# Side-chain changes in a nanobody against a fungal phosphoglycerate mutase family protein

A phenylalanine on a helical surface, with charged residues nearby, is the landmark of the site examined here on a fungal phosphoglycerate mutase family protein. The binder is a nanobody of 116 residues, numbered sequentially rather than by an antibody scheme. All structures and binding effects described here are computed, not measured.

Target sequence: MGWFDDSSDQAQAYEEVTQRPHEAKWSHELIGGAAAYEAAKAYEDHVAQNGHPDEHAQAKEILAGAIGFFVDREVETKGLDFIDREKAKRHAQQQAEEQLNNQYGDRW

Starting nanobody: EVKLVESGGGLVQPGGSLRLSCAASGSLSILGAVGWYRQTPGKQRDLVADIMAAGYTYYGDSVKGRFTISRDNTKNTVYLQMNSLKPEDTAVYYCYGETFTYTEYWGQGTQVTVSS

That landmark, target Phe69, meets binder Ala33 of CDR1, Met52 of CDR2, and Glu98, Phe100 and Tyr102 of CDR3. Each trial alters the baseline, meaning the best design so far, and is compared with it.

## Ala53 to Asn, Ala54 to Met and Tyr58 to Ser

Changing these CDR2 residues, Ala53 to Asn, Ala54 to Met and Tyr58 to Ser, is predicted to diminish binding greatly. In the baseline, both alanines hydrogen-bond through the backbone to target Glu38 and lie against Lys41, while binder Tyr58 only grazes target Arg73. The variant cannot be placed reliably. Crowding at the alanine positions is plausible, but no single change can be blamed.

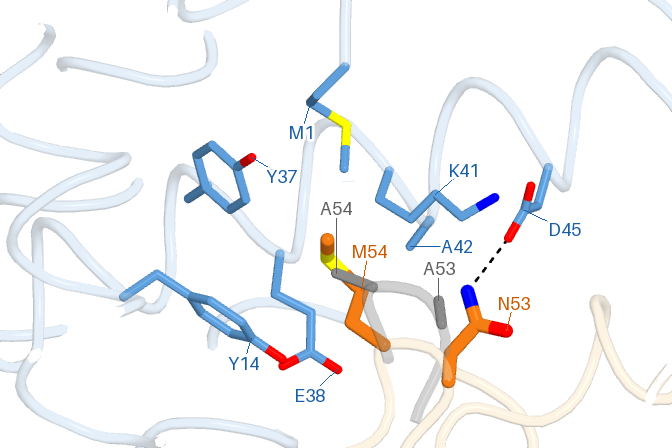
Ala53 to Asn and Ala54 to Met near target Tyr14, Glu38 and Lys41, with old side chains gray, new ones orange and target residues blue. Here and below, any dashes link polar atoms that lie close in one sampled model; the text goes by what most predictions agree on, which may be fewer bonds.

## Ala53 to Phe, Ala54 to Phe and Tyr56 to Arg

With Ala53 to Phe, Ala54 to Phe and Tyr56 to Arg, the modelled interface deteriorates sharply, and no dependable pose emerges. Baseline Tyr56, also in CDR2, rests on target Thr18 and hydrogen-bonds to Glu74, Lys78 and, through the backbone, Tyr14. Losing this tyrosine, adding two rings in place of methyl groups, or both could be responsible.

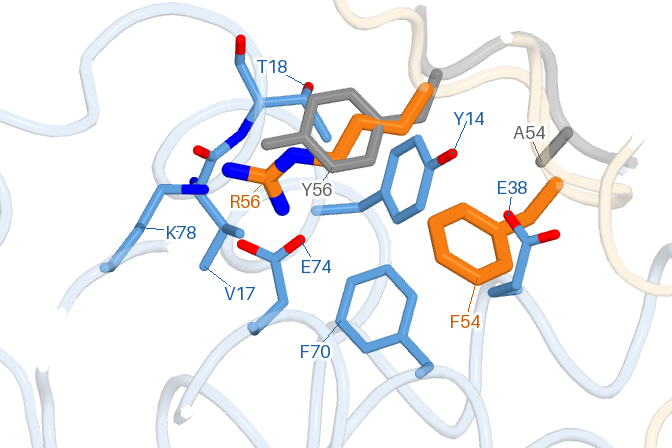
Tyr56 to Arg and Ala54 to Phe, laid onto the earlier pose, near target Tyr14, Glu38, Glu74 and Lys78.

## Ser29 to Tyr, Ala53 to Val and Tyr102 to Leu

Combining Ser29 to Tyr, Ala53 to Val and Tyr102 to Leu makes predicted affinity fall steeply. The original residues span the three loops, touching target Asp45, Ala42 and Phe69, respectively. The variant's position is too uncertain to reveal new contacts or separate the effects.

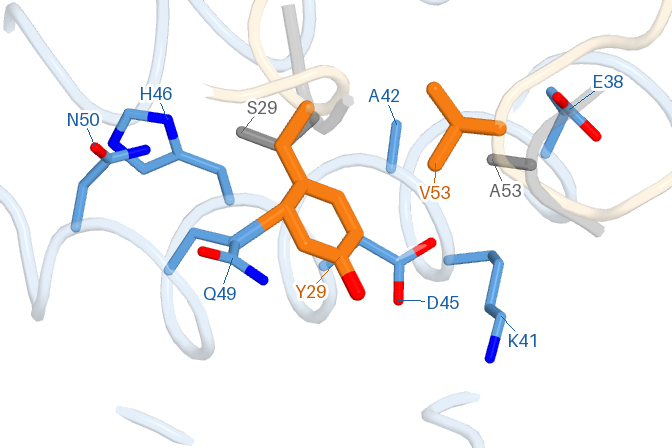
Ala53 to Val and Ser29 to Tyr near target Glu38, Ala42, Asp45 and Gln49.

## Ser27 to Pro

Ser27 to Pro, in CDR1, leaves predicted affinity essentially unchanged. Proline still touches target Gln49 but gives up the serine's hydrogen bond to it. Binder Ser29 now hydrogen-bonds to Gln49, which may compensate. The baseline keeps Ser27.

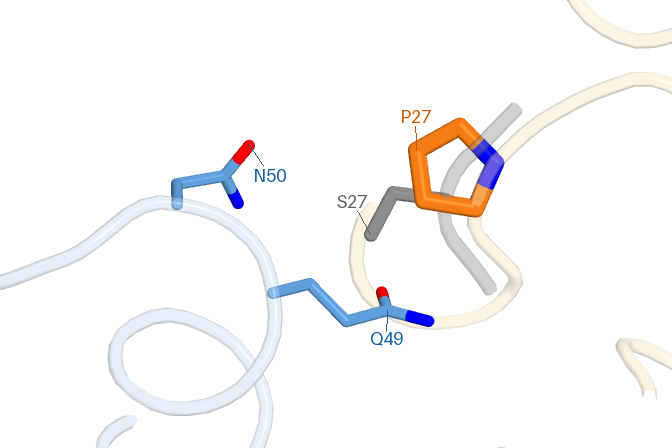
Ser27 to Pro beside target Gln49 and Asn50.

## Tyr102 to Ala

The modelled interaction gets much weaker with Tyr102 to Ala. The CDR3 tyrosine lies against target Phe69 and hydrogen-bonds to Asp72, whereas alanine makes no lasting contact. A methyl group presumably cannot substitute for either the ring or its hydroxyl.

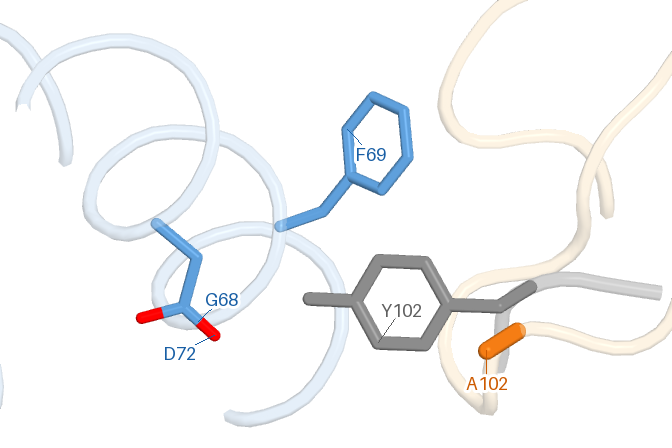
Tyr102 to Ala near target Gly68, Phe69 and Asp72.

## Asp50 to Glu

Lengthening Asp50 to Glu is computed to be neutral. Either acid at this CDR2 position forms a salt bridge with target Arg73, and in the variant binder Glu98 forms one too. The long, flexible arginine seems able to accommodate either length of partner. Asp50 stays in the baseline.

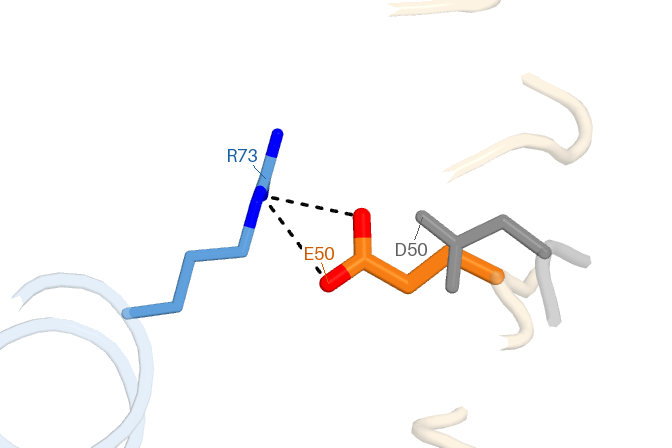
Asp50 to Glu beside target Arg73.

## Ser29 to Lys

Ser29 to Lys is computed to be strongly unfavorable. The small CDR1 serine sits against target Asp45, which might seem to invite a positive charge, yet the variant has no trustworthy pose. Lysine may be too long for this spot, as the tyrosine tried earlier may also be.

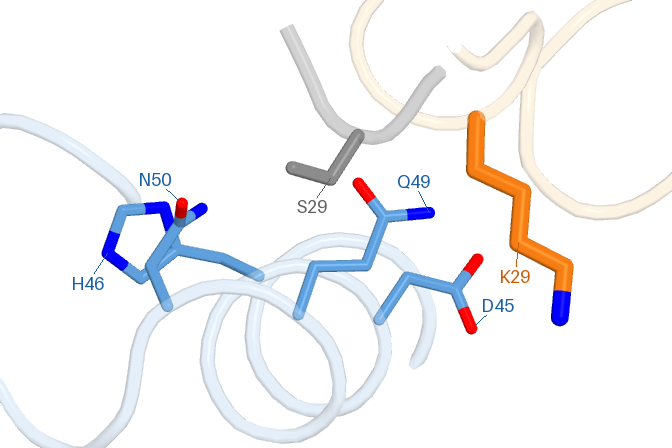
Ser29 to Lys near target Asp45, His46, Gln49 and Asn50.

## Phe100 to Leu

Predicted affinity falls a long way when Phe100 changes to Leu. The CDR3 ring covers target Ala42, Gly65 and Ala66 and meets Phe69; with leucine, the binder cannot be positioned with confidence. Such small target residues probably leave a shallow surface that suits a flat ring better than a branched chain.

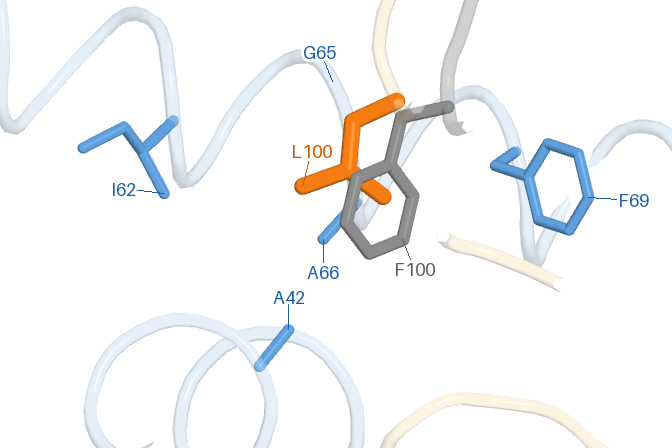
Phe100 to Leu near target Ala42, Gly65, Ala66 and Phe69.

## Tyr102 to Val

With Tyr102 to Val, the modelled interface deteriorates, though less than with alanine. Valine likewise holds no stable contact, losing both target Phe69 and Asp72. A short hydrophobic side chain apparently lacks the necessary reach, although the contacts do not explain why valine costs less.

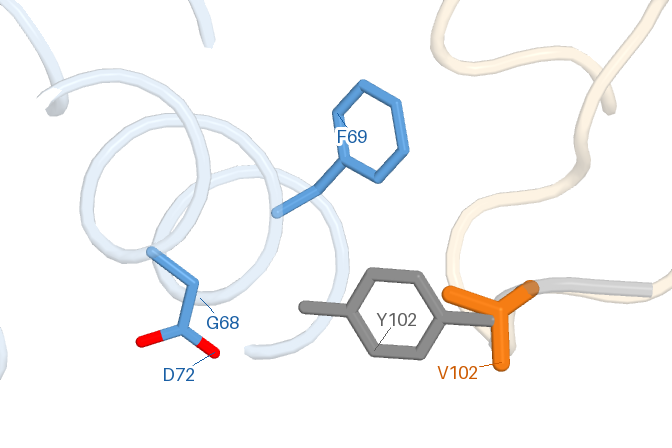
Tyr102 to Val near target Gly68, Phe69 and Asp72.

## Ala54 to Tyr

Ala54 to Tyr, on its own, is predicted to diminish binding severely. The alanine nestles among target Tyr14, Tyr37, Glu38 and Lys41, and the variant yields no credible pose. A large ring probably cannot fit while the backbone stays close enough to bond with Glu38. Crowding here could also account for the earlier combinations containing Met54 or Phe54.

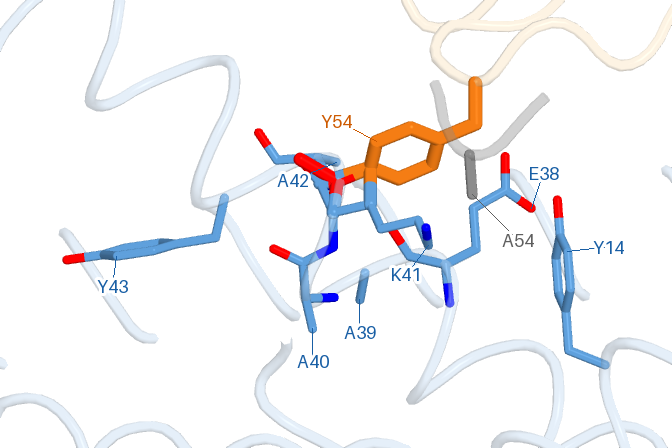
Ala54 to Tyr near target Tyr14, Glu38 and Lys41.

## Leu28 to Arg

The modelled interaction is about as strong after Leu28 to Arg as before. This CDR1 leucine has no persistent target contact, and arginine only brushes target Asn50. Elsewhere, binder Ile30 gains contact with target His46 and Ile62, and binder Tyr56 with target Phe70, while binder Ser29 and Asn73 lose target Asp45. These shifts may cancel out, and Leu28 is retained.

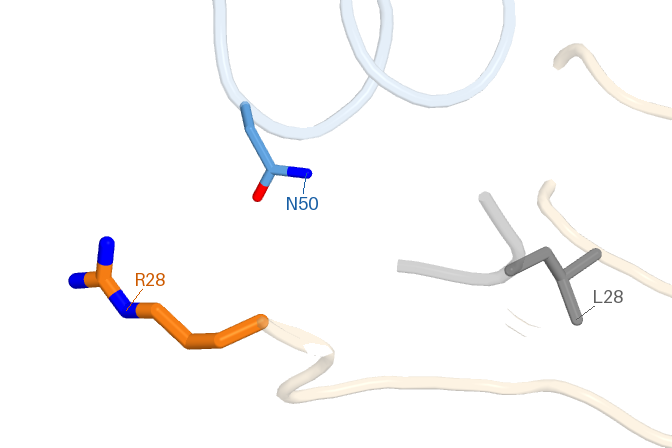
Leu28 to Arg near target Asn50, with the old binder laid onto the new pose.

## Phe100 to Tyr

Phe100 to Tyr is predicted to boost binding, and the variant becomes the baseline. Tyrosine covers the same target residues, Ala42, Gly65, Ala66 and Phe69, preserving the flat ring that leucine lacks. No hydrogen bond appears for the added hydroxyl, so the contacts leave the gain unexplained.

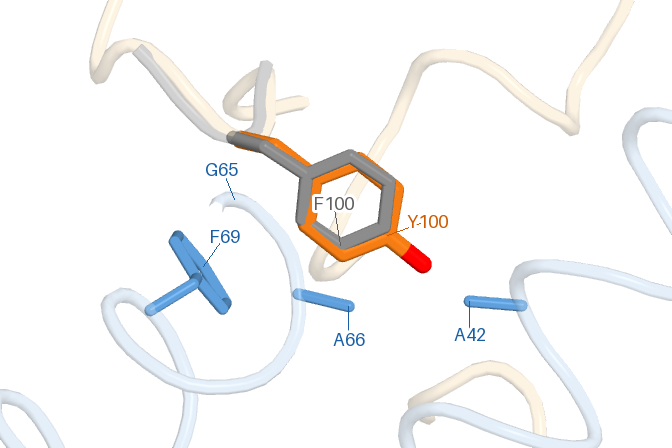
Phe100 to Tyr beside target Ala42, Gly65, Ala66 and Phe69.

## Ala54 to His

Ala54 to His makes the modelled interaction far weaker, with no reliable placement of the binder. Histidine is smaller than tyrosine but still much bulkier than the methyl group tucked between target Tyr14, Tyr37, Glu38 and Lys41. Every replacement tried here is larger than alanine, which points to space rather than polarity as the limit.

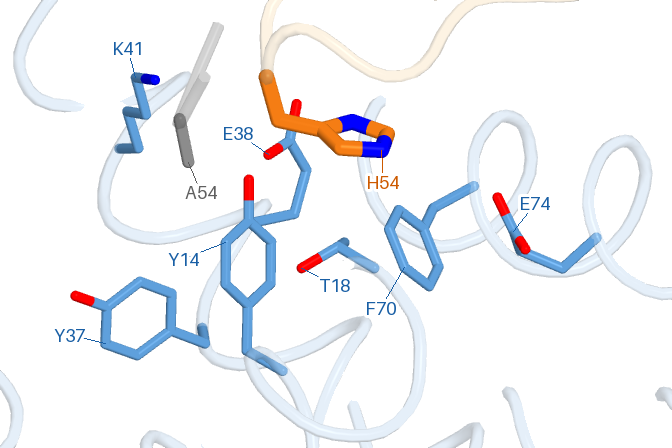
Ala54 to His near target Tyr14, Tyr37, Glu38 and Lys41.

## Asp50 to Arg

Reversing the charge, Asp50 to Arg, is computed to be highly unfavorable. A hydrogen bond to target Thr77 replaces the salt bridge with Arg73. Binder Glu98 and Tyr102 pick up Arg73, and binder Tyr58 meets Thr77, but binder Ser27, Met52 and Ala53 lose their packing against target Gln49, Glu38 and Lys41, respectively. Since glutamate is tolerated, the negative charge appears to be what matters.

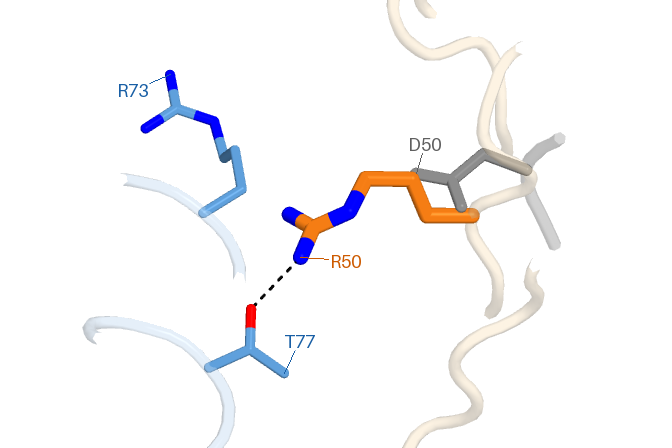
Arg in place of Asp50, near target Arg73 and Thr77.

## Tyr58 to Lys

Predicted affinity rises with Tyr58 to Lys, and the change joins Tyr100 in the baseline. Where tyrosine merely skims target Arg73, lysine lies along it, forms a salt bridge with Glu74 and hydrogen-bonds to Thr77. These gains seem to outweigh the nearby positive charges of target Arg73 and Lys78.

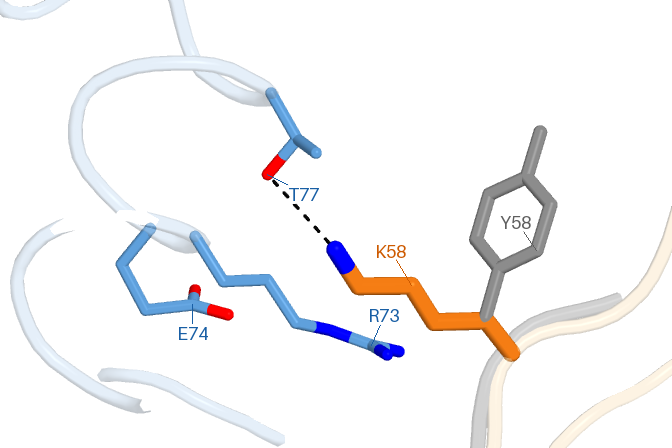
Tyr58 to Lys beside target Arg73, Glu74 and Thr77.

## Leu31 to Phe, Val34 to Ile and Gly55 to Asp

With Leu31 to Phe, Val34 to Ile and Gly55 to Asp together, the modelled interface improves, and all three are carried forward. Positions 31 and 34, in CDR1, have no sustained target contact before or after, and position 55, in CDR2, remains only marginally in touch with target Tyr14. In the framework, binder Asn73 loses its hydrogen bond to target Asp45, and binder Arg71 comes near the like charge of target Lys41. The contacts do not account for the gain. An effect on loop shape is possible, but no single change can be credited.

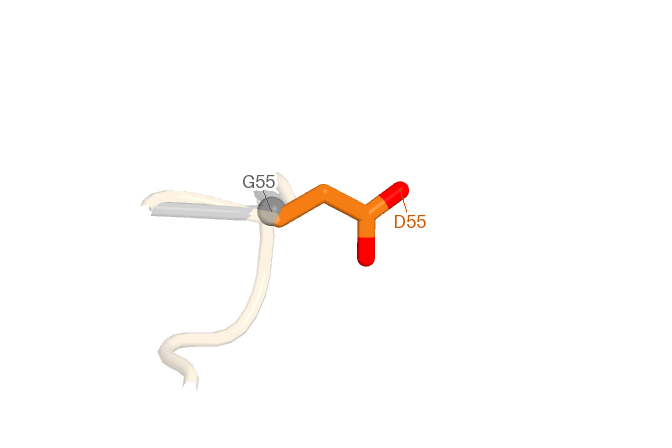
Gly55 to Asp, with no target residue close enough to be drawn.

## What the target asks of a binder

The best design overall carries Phe31, Ile34, Asp55, Lys58 and Tyr100. Its interface is modelled with confidence, and its predicted affinity is far above that of the starting nanobody.

Final nanobody: EVKLVESGGGLVQPGGSLRLSCAASGSLSIFGAIGWYRQTPGKQRDLVADIMAADYTKYGDSVKGRFTISRDNTKNTVYLQMNSLKPEDTAVYYCYGETYTYTEYWGQGTQVTVSS

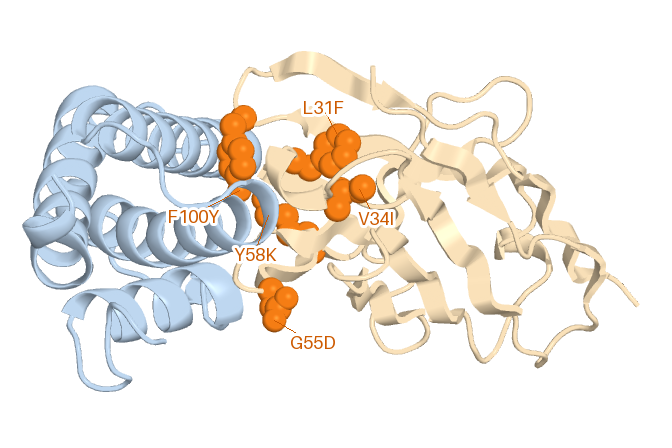
The whole final complex, with the target pale blue, the binder pale orange and side chains that differ from the start as orange spheres.

Around target Phe69, the predictions favor aromatic residues in CDR3. Binder position 100 does best with tyrosine over the Ala42, Gly65 and Ala66 patch, and position 102 with a tyrosine that reaches Asp72 and, in the final model, the backbone of Gly68. Aliphatic replacements are disfavored at both.

Beside target Glu38, the predictions favor keeping binder position 54 as small as alanine. Ala53, Met52 and Tyr56 also make extensive contacts and are reasonable to retain, although none is tested alone. Along the target's charged stretch, the preference is for an acid at binder position 50, facing Arg73, and lysine at 58, reaching Glu74 and Thr77.

In CDR1, positions 27 and 28 tolerate the changes tried, while 29 is best left as serine. The main things to avoid, on these predictions, are bulk at 54, a positive charge at 50, lysine at 29 and the loss of either CDR3 ring.